Two sequences come first: the target, tRNA 2-thiouridine synthesizing protein E from Paucidesulfovibrio, and a nanobody proposed to bind it.

Target: MATVEFNGKSFEVDEDGFLQSFDGWNPDWVEYVKEQEGIAEITDDHQKVIEFLQDYYKKNGIAPMVRILSKVTGFKLKQIYELFPSGPGKGACKMAGLPKPTGCV

Starting nanobody: QVQLQESGGGLVQAGGSLRLSCAVSGITVSTSIMYWYRQAPGKQRELVAIIFTRGNTSYADSAKGRFTISRDNTKNTVYLQMDNLKPEDTAVYYCNASANFGSYWGQGTQVTVSS

Backbone model:
């Protein structure tokens, strides 16, 4: 268990850098993960993925499977990796503030 | 309380157009992901269209190029414009919203496309 300080905010993270709880998420977390991933800027396409991941998690208590994410957003897996270099789990789900998931593959 | 109320369905000839409306209360459409689904007799309910909070959209393959989801934030209403309708579009159409750890559905509106 560790604490990340960014932009005047504190975030509780696990050993893999995921938020301990979604309740700790705010928009500055997106900026923090953006810097860690080397993403130049957060685009509308990034936001589409983040928004759906959070919506799905709020409804179901788990992250969606990649197949569901791809179907809803219209992004194939390759496009998800272009948007999030570490992929749908370590990249997209982390940025969305989801805890380290068992279902986000 | 969250309420969704679909309208605008009816009987239309193939090639025709309909505009469905979903009047929403209890949540703000501009801060929620809004969905249109449909269910034909004997089939599972299927996703048709999505409008995300930033206004961008996504469509099922069966709807691309023919259907357009939109919203009017001042009326708190979501629309589905359906053009070049085909008999296989015949279904009950539902709007759906997710908010505050819940999923909310309207009662549905029947769309019937005759050949």
């Amino acid at each position: 268990m560790a604490t990340v300080e960014f932009n005047g905010k504190s975030f509780e993270v696990d050993e893999d850098g995921f938020l301990q709880s979604f309740d700790g998420w705010n928009p500055d977390w997106v900026e923090y993960v953006k810097e860690q991933e080397g993403i130049a800027e957060i685009t509308d396409d990034h936001q589409k993925v983040i928004e759906f991941l959070q919506d799905y998690y709020k409804k179901n208590g788990i992250a969606p499977m990649v197949r569901i994410l791809s179907k809803v957003t219209g992004f194939k897996l390759k496009q998800i990796y272009e948007l999030f270099p570490s992929g749908p789990g370590k990249g997209a789900c982390k940025m969305a503030g989801l805890p380290k998931p068992t279902g986000c593959v | 309380q969250v309420q969704l109320q679909e309208s605008g369905g009816g009987l239309v000839q193939a090639g025709g157009s309909l505009r469905l409306s979903c009047a929403v209360s209890g949540i703000t459409v501009s801060t929620s992901i809004m969905y249109w689904y449909r269910q034909a007799p004997g089939k599972q309910r299927e996703l048709v269209a999505i409008i995300f909070t930033r206004g961008n959209t996504s469509y099922a393959d069966s709807a691309k190029g023919r259907f357009t989801i939109s919203r009017d934030n001042t009326k708190n209403t979501v629309y589905l414009q359906m053009d070049n309708l085909k008999p296989e579009d015949t279904a009950v159409y539902y709007c759906n919203a997710s908010a505050n750890f819940g999923s909310y559905w309207g009662q549905g509106t029947q769309v019937t496309v005759s050949s």

Residues are counted sequentially along each chain, so nanobody numbers here do not follow an antibody numbering scheme. All the structures and outcomes below are computed, not measured, and whether any of these nanobodies really binds is unknown.

The modelled site is mostly helical. One stretch of the target supplies D44, Q47, K48, E51, F52, D55, K58 and K59; a second supplies K71, V72 and T73, with G74 in the loop that follows. The surface is rich in charge, with a few greasy patches.

The starting nanobody meets it with all three CDRs. In CDR1, I33 lies against the target's E51 and D55, and Y35 hydrogen-bonds to D55. In CDR2, I50 covers V72, F52 lies on K48 and E51, T53 hydrogen-bonds to E51 through both backbone and side chain, R54 rests on Q47, and the S58 side chain bonds to the backbone of V72. In CDR3, S98 hydrogen-bonds to K59, and S103 also touches that lysine. Both chains have an F52, so watch which one is meant.

Each variant below is compared with the reference, the best design so far. When a variant outperforms it, that variant becomes the new reference.

## Variant 1: I50V/S58R

This variant edits two CDR2 positions, I50V and S58R. Predicted binding is reduced, and the starting design stays the reference. In the reference, I50 covers the target's V72 and the S58 side chain bonds to that residue's backbone. The model places neither V50 nor R58 reliably. One plausible problem is that R58 brings positive charge close to the target's K71, but the edits are not separated, so the loss cannot be assigned to either.

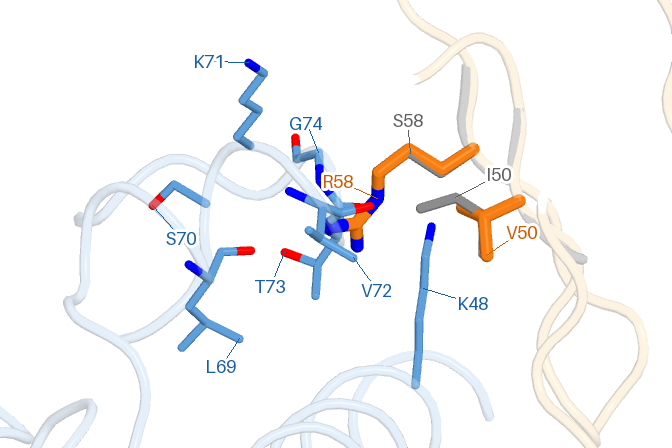
Close-up of I50V/S58R laid onto the earlier design's pose, with the old side chains gray, the new ones orange and the target's K48, L69, S70, K71, V72, T73 and G74 blue. Here and below, any dashes link polar atoms that lie close in one sampled model; the text goes by what most predictions agree on, which may be fewer bonds.

## Variant 2: I33L/N56G

Here I33L in CDR1 is joined by N56G in CDR2. The modelled interface improves, and this variant becomes the reference. L33 keeps the contacts of I33, against the target's E51 and D55. N56 has only marginal contact with D44 and K48, and G56 retains a trace of it at K48. Elsewhere, the binder's F101 now reaches the target's F22, while S98 no longer lies against K59. These small changes do not clearly explain the gain, and it belongs to the pair.

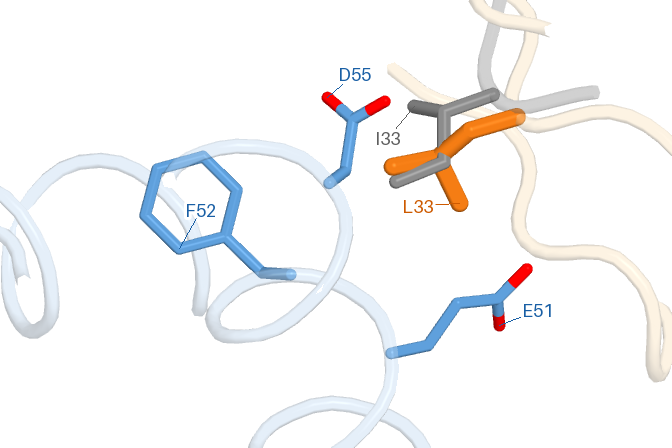
Close-up of I33L, with the target's E51, F52 and D55 drawn.

## Variant 3: S103T

The edit is S103T, in CDR3. Predicted binding is essentially unchanged, so the reference stays. S103 rests on the target's K59, whereas T103 only grazes it. Around it, S98 regains its contact with K59 and L33 touches the target's F52, but F101 loses F22. Threonine is serine plus one methyl group, and so modest a change may simply be absorbed here.

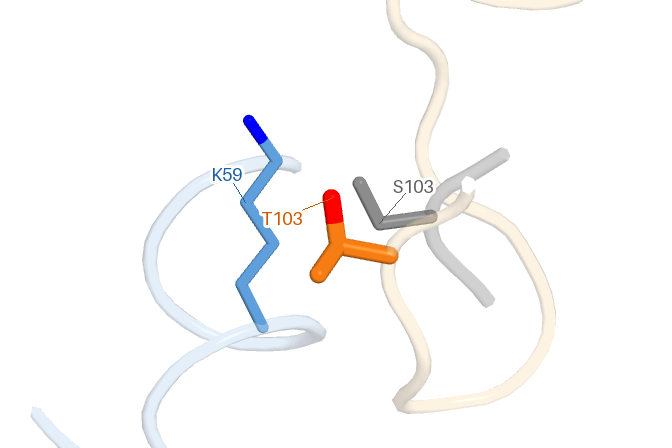
Close-up of S103T, with the target's K59 drawn.

## Variant 4: I50Q

I50Q returns to CDR2 position 50, this time alone. The edit is predicted to be strongly damaging, and the reference is kept. I50 is a greasy side chain against the target's V72; Q50 is no longer placed with confidence. The likely reason is polarity: glutamine puts an amide where a hydrophobic side chain had met a hydrophobic partner.

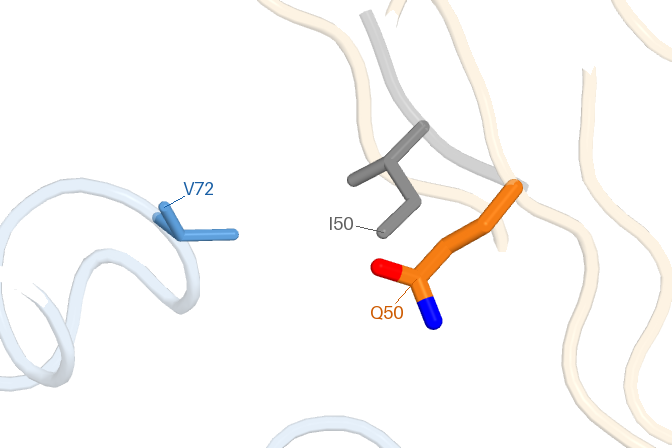
Close-up of I50Q, with the target's V72 drawn.

## Variant 5: S98G

In CDR3, S98G removes a side chain altogether. Predicted binding is stronger, and the variant becomes the reference. This is instructive, because S98 hydrogen-bonds to the target's D55 and K59, and G98 merely skims both. F101 also loses F22 again. In return, N100 gains a hydrogen bond to K58. Perhaps the smaller residue lets CDR3 settle better, but the contacts alone do not show why losing two hydrogen bonds should help.

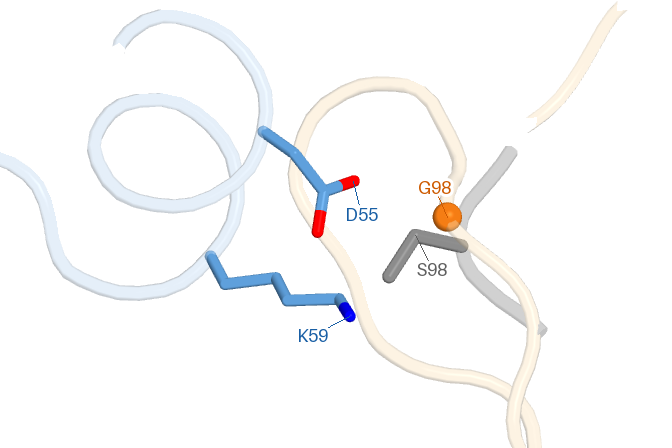
Close-up of S98G, with the target's D55 and K59 drawn.

## Variant 6: G98Y/G102H

Two CDR3 glycines are replaced, G98Y and G102H. The variant falls far behind the reference in silico and is set aside. Yet Y98 gains a great deal of contact: it lies against the target's E51, Q54, D55 and K58 and hydrogen-bonds to Q54 and K58. H102 finds no steady partner. The whole pose shifts, and the N100 bond to K58 and the S103 contact with K59 disappear. Bulk at these positions probably displaces the loop, though the pair does not say which edit matters more.

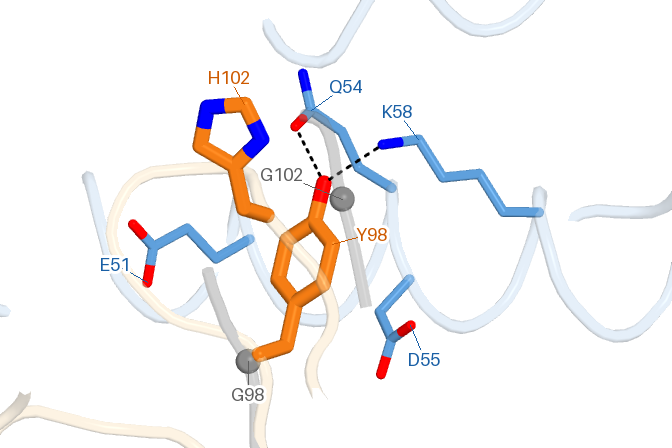
Close-up of G98Y/G102H with the old binder laid onto the new pose, showing the target's E51, Q54, D55 and K58.

## Variant 7: G98S/S103Y

G98S restores the earlier serine, and S103Y enlarges a neighbor in CDR3. Predicted binding is much weaker, and the reference stands. S98 recovers its hydrogen bonds to the target's D55 and K59, and Y103 still rests on K59. However, N96 loses its hydrogen bond to K59 and N100 loses its bond to K58. Y103 is much larger than serine and may crowd the loop, but the edits were made together, so that remains a suspicion.

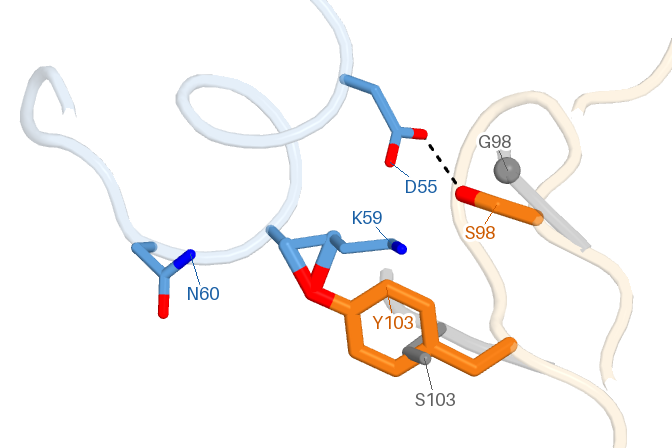
Close-up of G98S/S103Y, with the target's D55, K59 and N60 drawn.

## Variant 8: Y35F/T53N

This variant combines Y35F in CDR1 with T53N in CDR2. The combination is predicted to be severely damaging, and the reference does not change. Y35 hydrogen-bonds to the target's D55; F35, which lacks the hydroxyl, can only lie against it. N53 keeps its backbone bond to E51 but loses the one made by the threonine side chain. Two polar links to acidic residues are gone, a likely cause of the drop, with the share of each unknown.

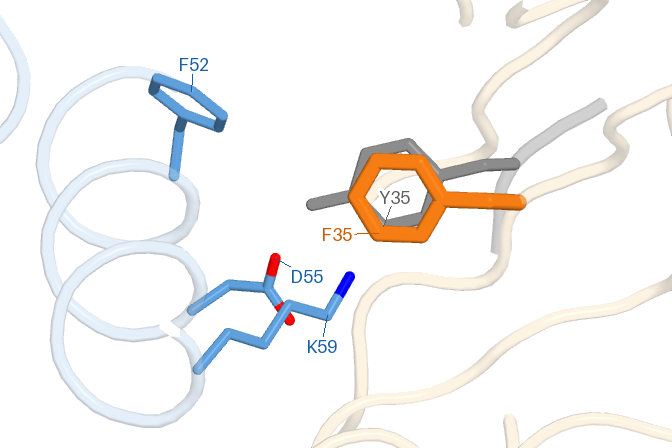
Close-up of Y35F, with the target's F52, D55 and K59 drawn.

## Variant 9: I50F/T53S

Both edits are in CDR2: I50F and T53S. The modelled interface deteriorates sharply, and the reference is retained. I50 sits on the target's V72, and T53 holds E51 through backbone and side chain; neither F50 nor S53 has a dependable position in the model. F50 is still hydrophobic, so polarity cannot be the objection to it. Its extra size may be, but the contacts do not settle the matter.

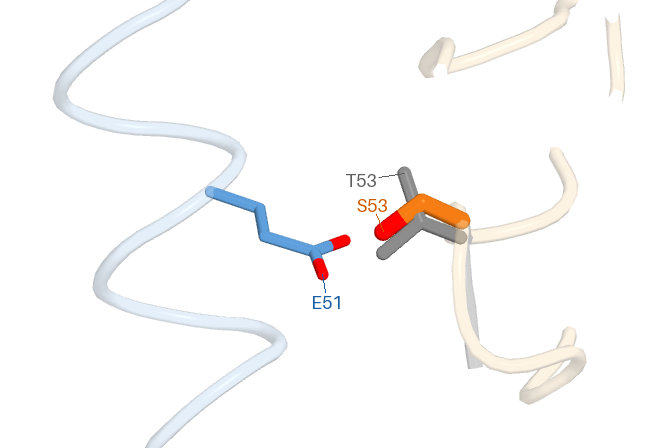
Close-up of T53S laid onto the earlier design's pose, with the target's E51 drawn.

## Variant 10: N100H

N100H tests the CDR3 residue that bonds to the target's K58. The edit is predicted to be tolerated, with no real gain or loss, and the reference remains. H100 gives up the hydrogen bond and keeps only slight contact with K58. That bond therefore seems to contribute little to the prediction.

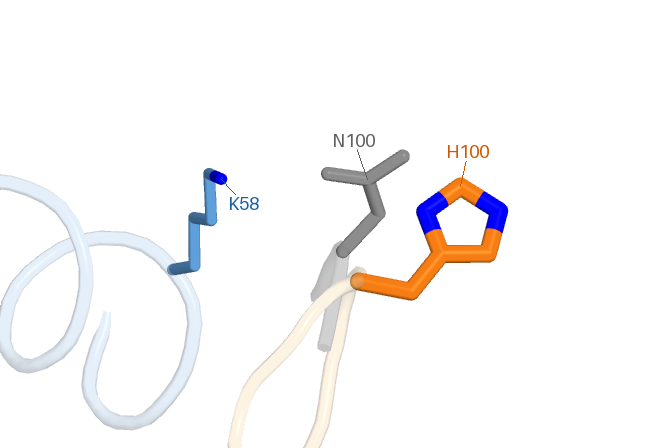
Close-up of N100H, with the target's K58 drawn.

## Variant 11: S58N

S58N revisits the end of CDR2 with a single edit. It is predicted to be highly advantageous, and the variant becomes the reference. The S58 side chain bonds to the backbone of the target's V72. The N58 side chain bonds to the backbone of both K71 and V72 and also rests on T73, which the binder's F52 now touches too. Asparagine is longer than serine and still polar without being charged, which probably suits this stretch of exposed backbone.

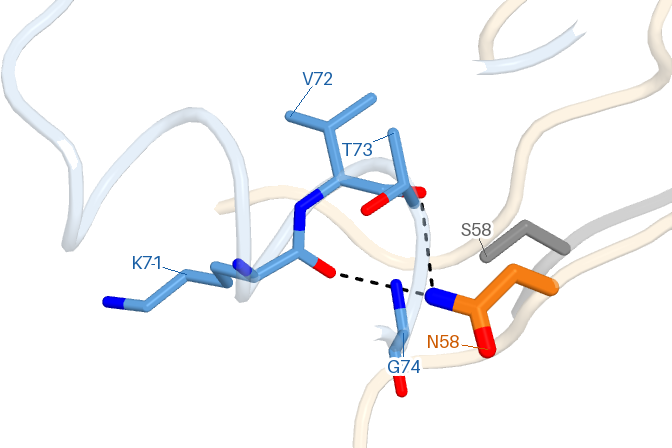
Close-up of S58N, with the target's K71, V72, T73 and G74 drawn.

## Variant 12: A99N

A99N is a CDR3 edit. Predicted binding stays level, and the reference is not replaced. A99 makes a backbone hydrogen bond to the target's D55 and lies against K59; N99 has only faint contact with D55 and K58. The contacts look poorer, yet the prediction hardly responds, and nothing in them explains why.

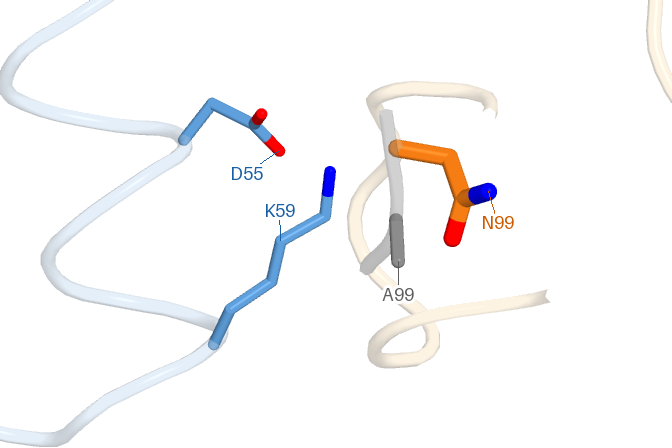
Close-up of A99N, with the target's D55 and K59 drawn.

## Variant 13: N100S

N100S shortens the same CDR3 side chain that N100H altered. Again there is no meaningful change in predicted binding, and the reference carries on. In this reference N100 only brushes the target's K58, and S100 does the same. With so little contact to begin with, there is probably little to lose.

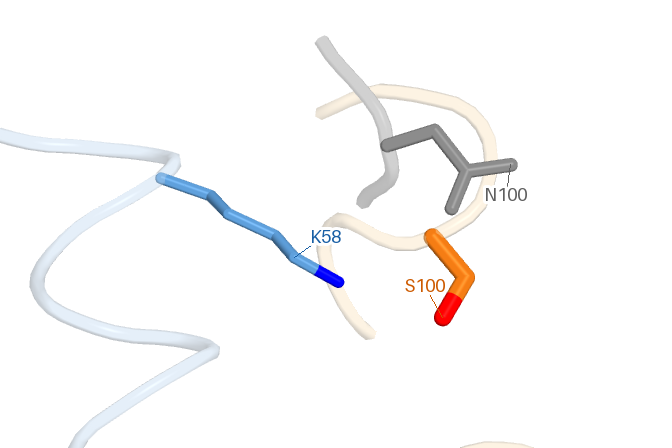
Close-up of N100S, with the target's K58 drawn.

## Variant 14: T53I

T53I isolates position 53 in CDR2. The variant underperforms the reference in silico and is not carried forward. I53 keeps the backbone hydrogen bond to the target's E51 and still lies against it, but the side-chain bond is gone, since isoleucine has no polar group to make one. The nearby R54 also loses its salt bridge with D44, so the drop may reflect both losses.

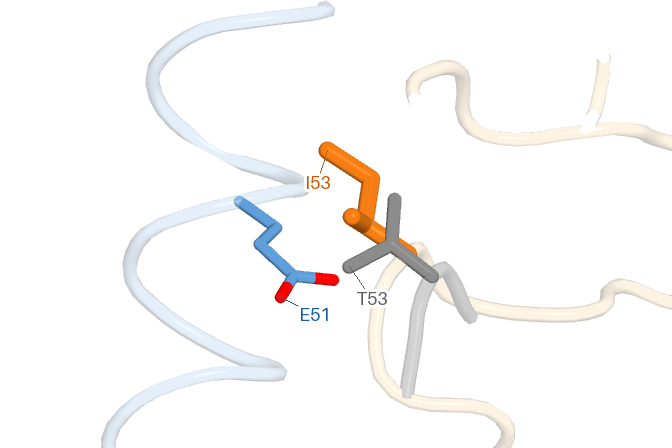
Close-up of T53I, with the target's E51 drawn.

## Variant 15: N96E

N96E places a negative charge in CDR3. Predicted binding is about the same, and the reference holds. N96 hydrogen-bonds to the target's K59, and E96 forms a salt bridge with it, as opposite charges should. But the backbone bonds from A97 to K59 and from A99 to D55 are lost, which may offset the benefit.

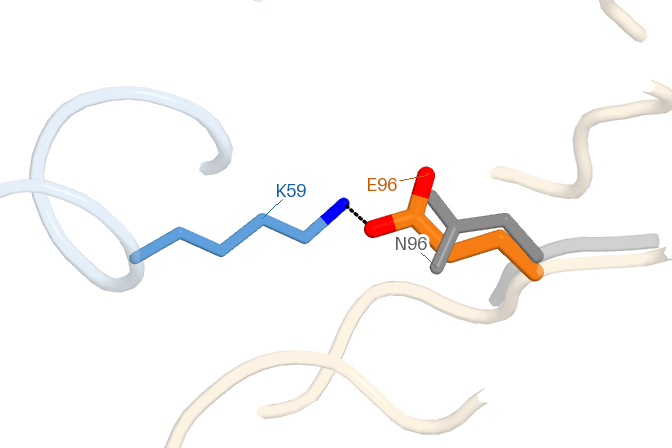
Close-up of N96E, with the target's K59 drawn.

## Variant 16: R54P

R54P changes the CDR2 arginine. The edit is predicted to be damaging, and the reference is unchanged. R54 forms a salt bridge with the target's D44 and rests on Q47; P54 only lies against D44. Proline carries no charge, so the salt bridge cannot form, a likely reason for the weaker prediction.

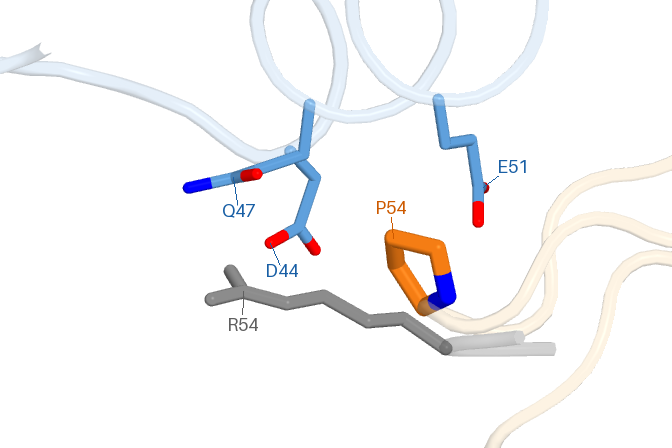
Close-up of R54P, with the target's D44, Q47 and E51 drawn.

The best design overall is therefore the S58N variant, which carries I33L, N56G, S98G and S58N. Its predicted binding is far stronger than that of the starting nanobody, and its modelled interface is confident.

Final nanobody: QVQLQESGGGLVQAGGSLRLSCAVSGITVSTSLMYWYRQAPGKQRELVAIIFTRGGTNYADSAKGRFTISRDNTKNTVYLQMDNLKPEDTAVYYCNAGANFGSYWGQGTQVTVSS

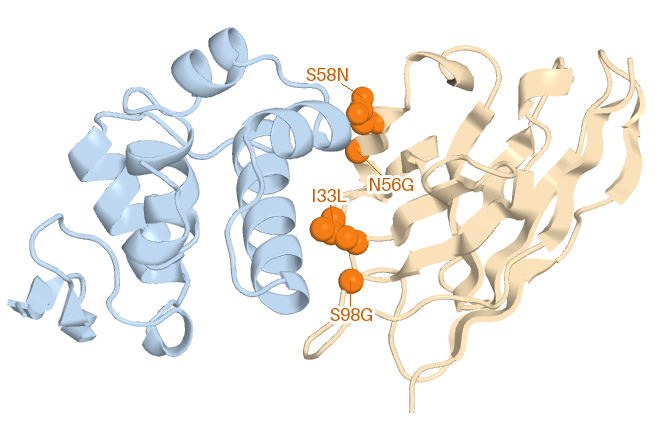
The whole final complex, with the target pale blue, the nanobody pale orange and the side chains that differ from the start shown as orange spheres.

## What this target wants from a binder

The predictions favor a CDR2 that matches the target residue by residue. Position 50 faces V72 and favors isoleucine: glutamine alone is strongly damaging, while valine and phenylalanine fail only in company with other edits. Position 58 favors an uncharged polar side chain long enough to reach the backbone of K71 and V72. Asparagine clearly beats serine there, and arginine is doubtful. Position 53 favors threonine, whose side chain bonds to E51, and position 54 favors arginine, whose charge answers D44.

In CDR1, leucine at 33 sits well against E51 and D55, though its advantage over isoleucine was seen only alongside N56G. Tyrosine at 35 offers D55 a hydrogen bond, and removing its hydroxyl looks risky, though that was tried only together with T53N.

CDR3 lies near D55, K58 and K59, and the predictions favor keeping it compact. Glycine at 98 beats serine, even at the cost of hydrogen bonds. Tyrosine at 98 or 103 appears only in pairs that do much worse, so bulk there is best avoided. Positions 96, 99 and 100 tolerate the edits tried, and 103 accepts threonine, so they offer room for change but no demonstrated gain.

The broader lesson is that more contacts do not guarantee a better prediction. What the predictions favor is a polar or charged group with a clear partner, a greasy one against V72, and little bulk in CDR3.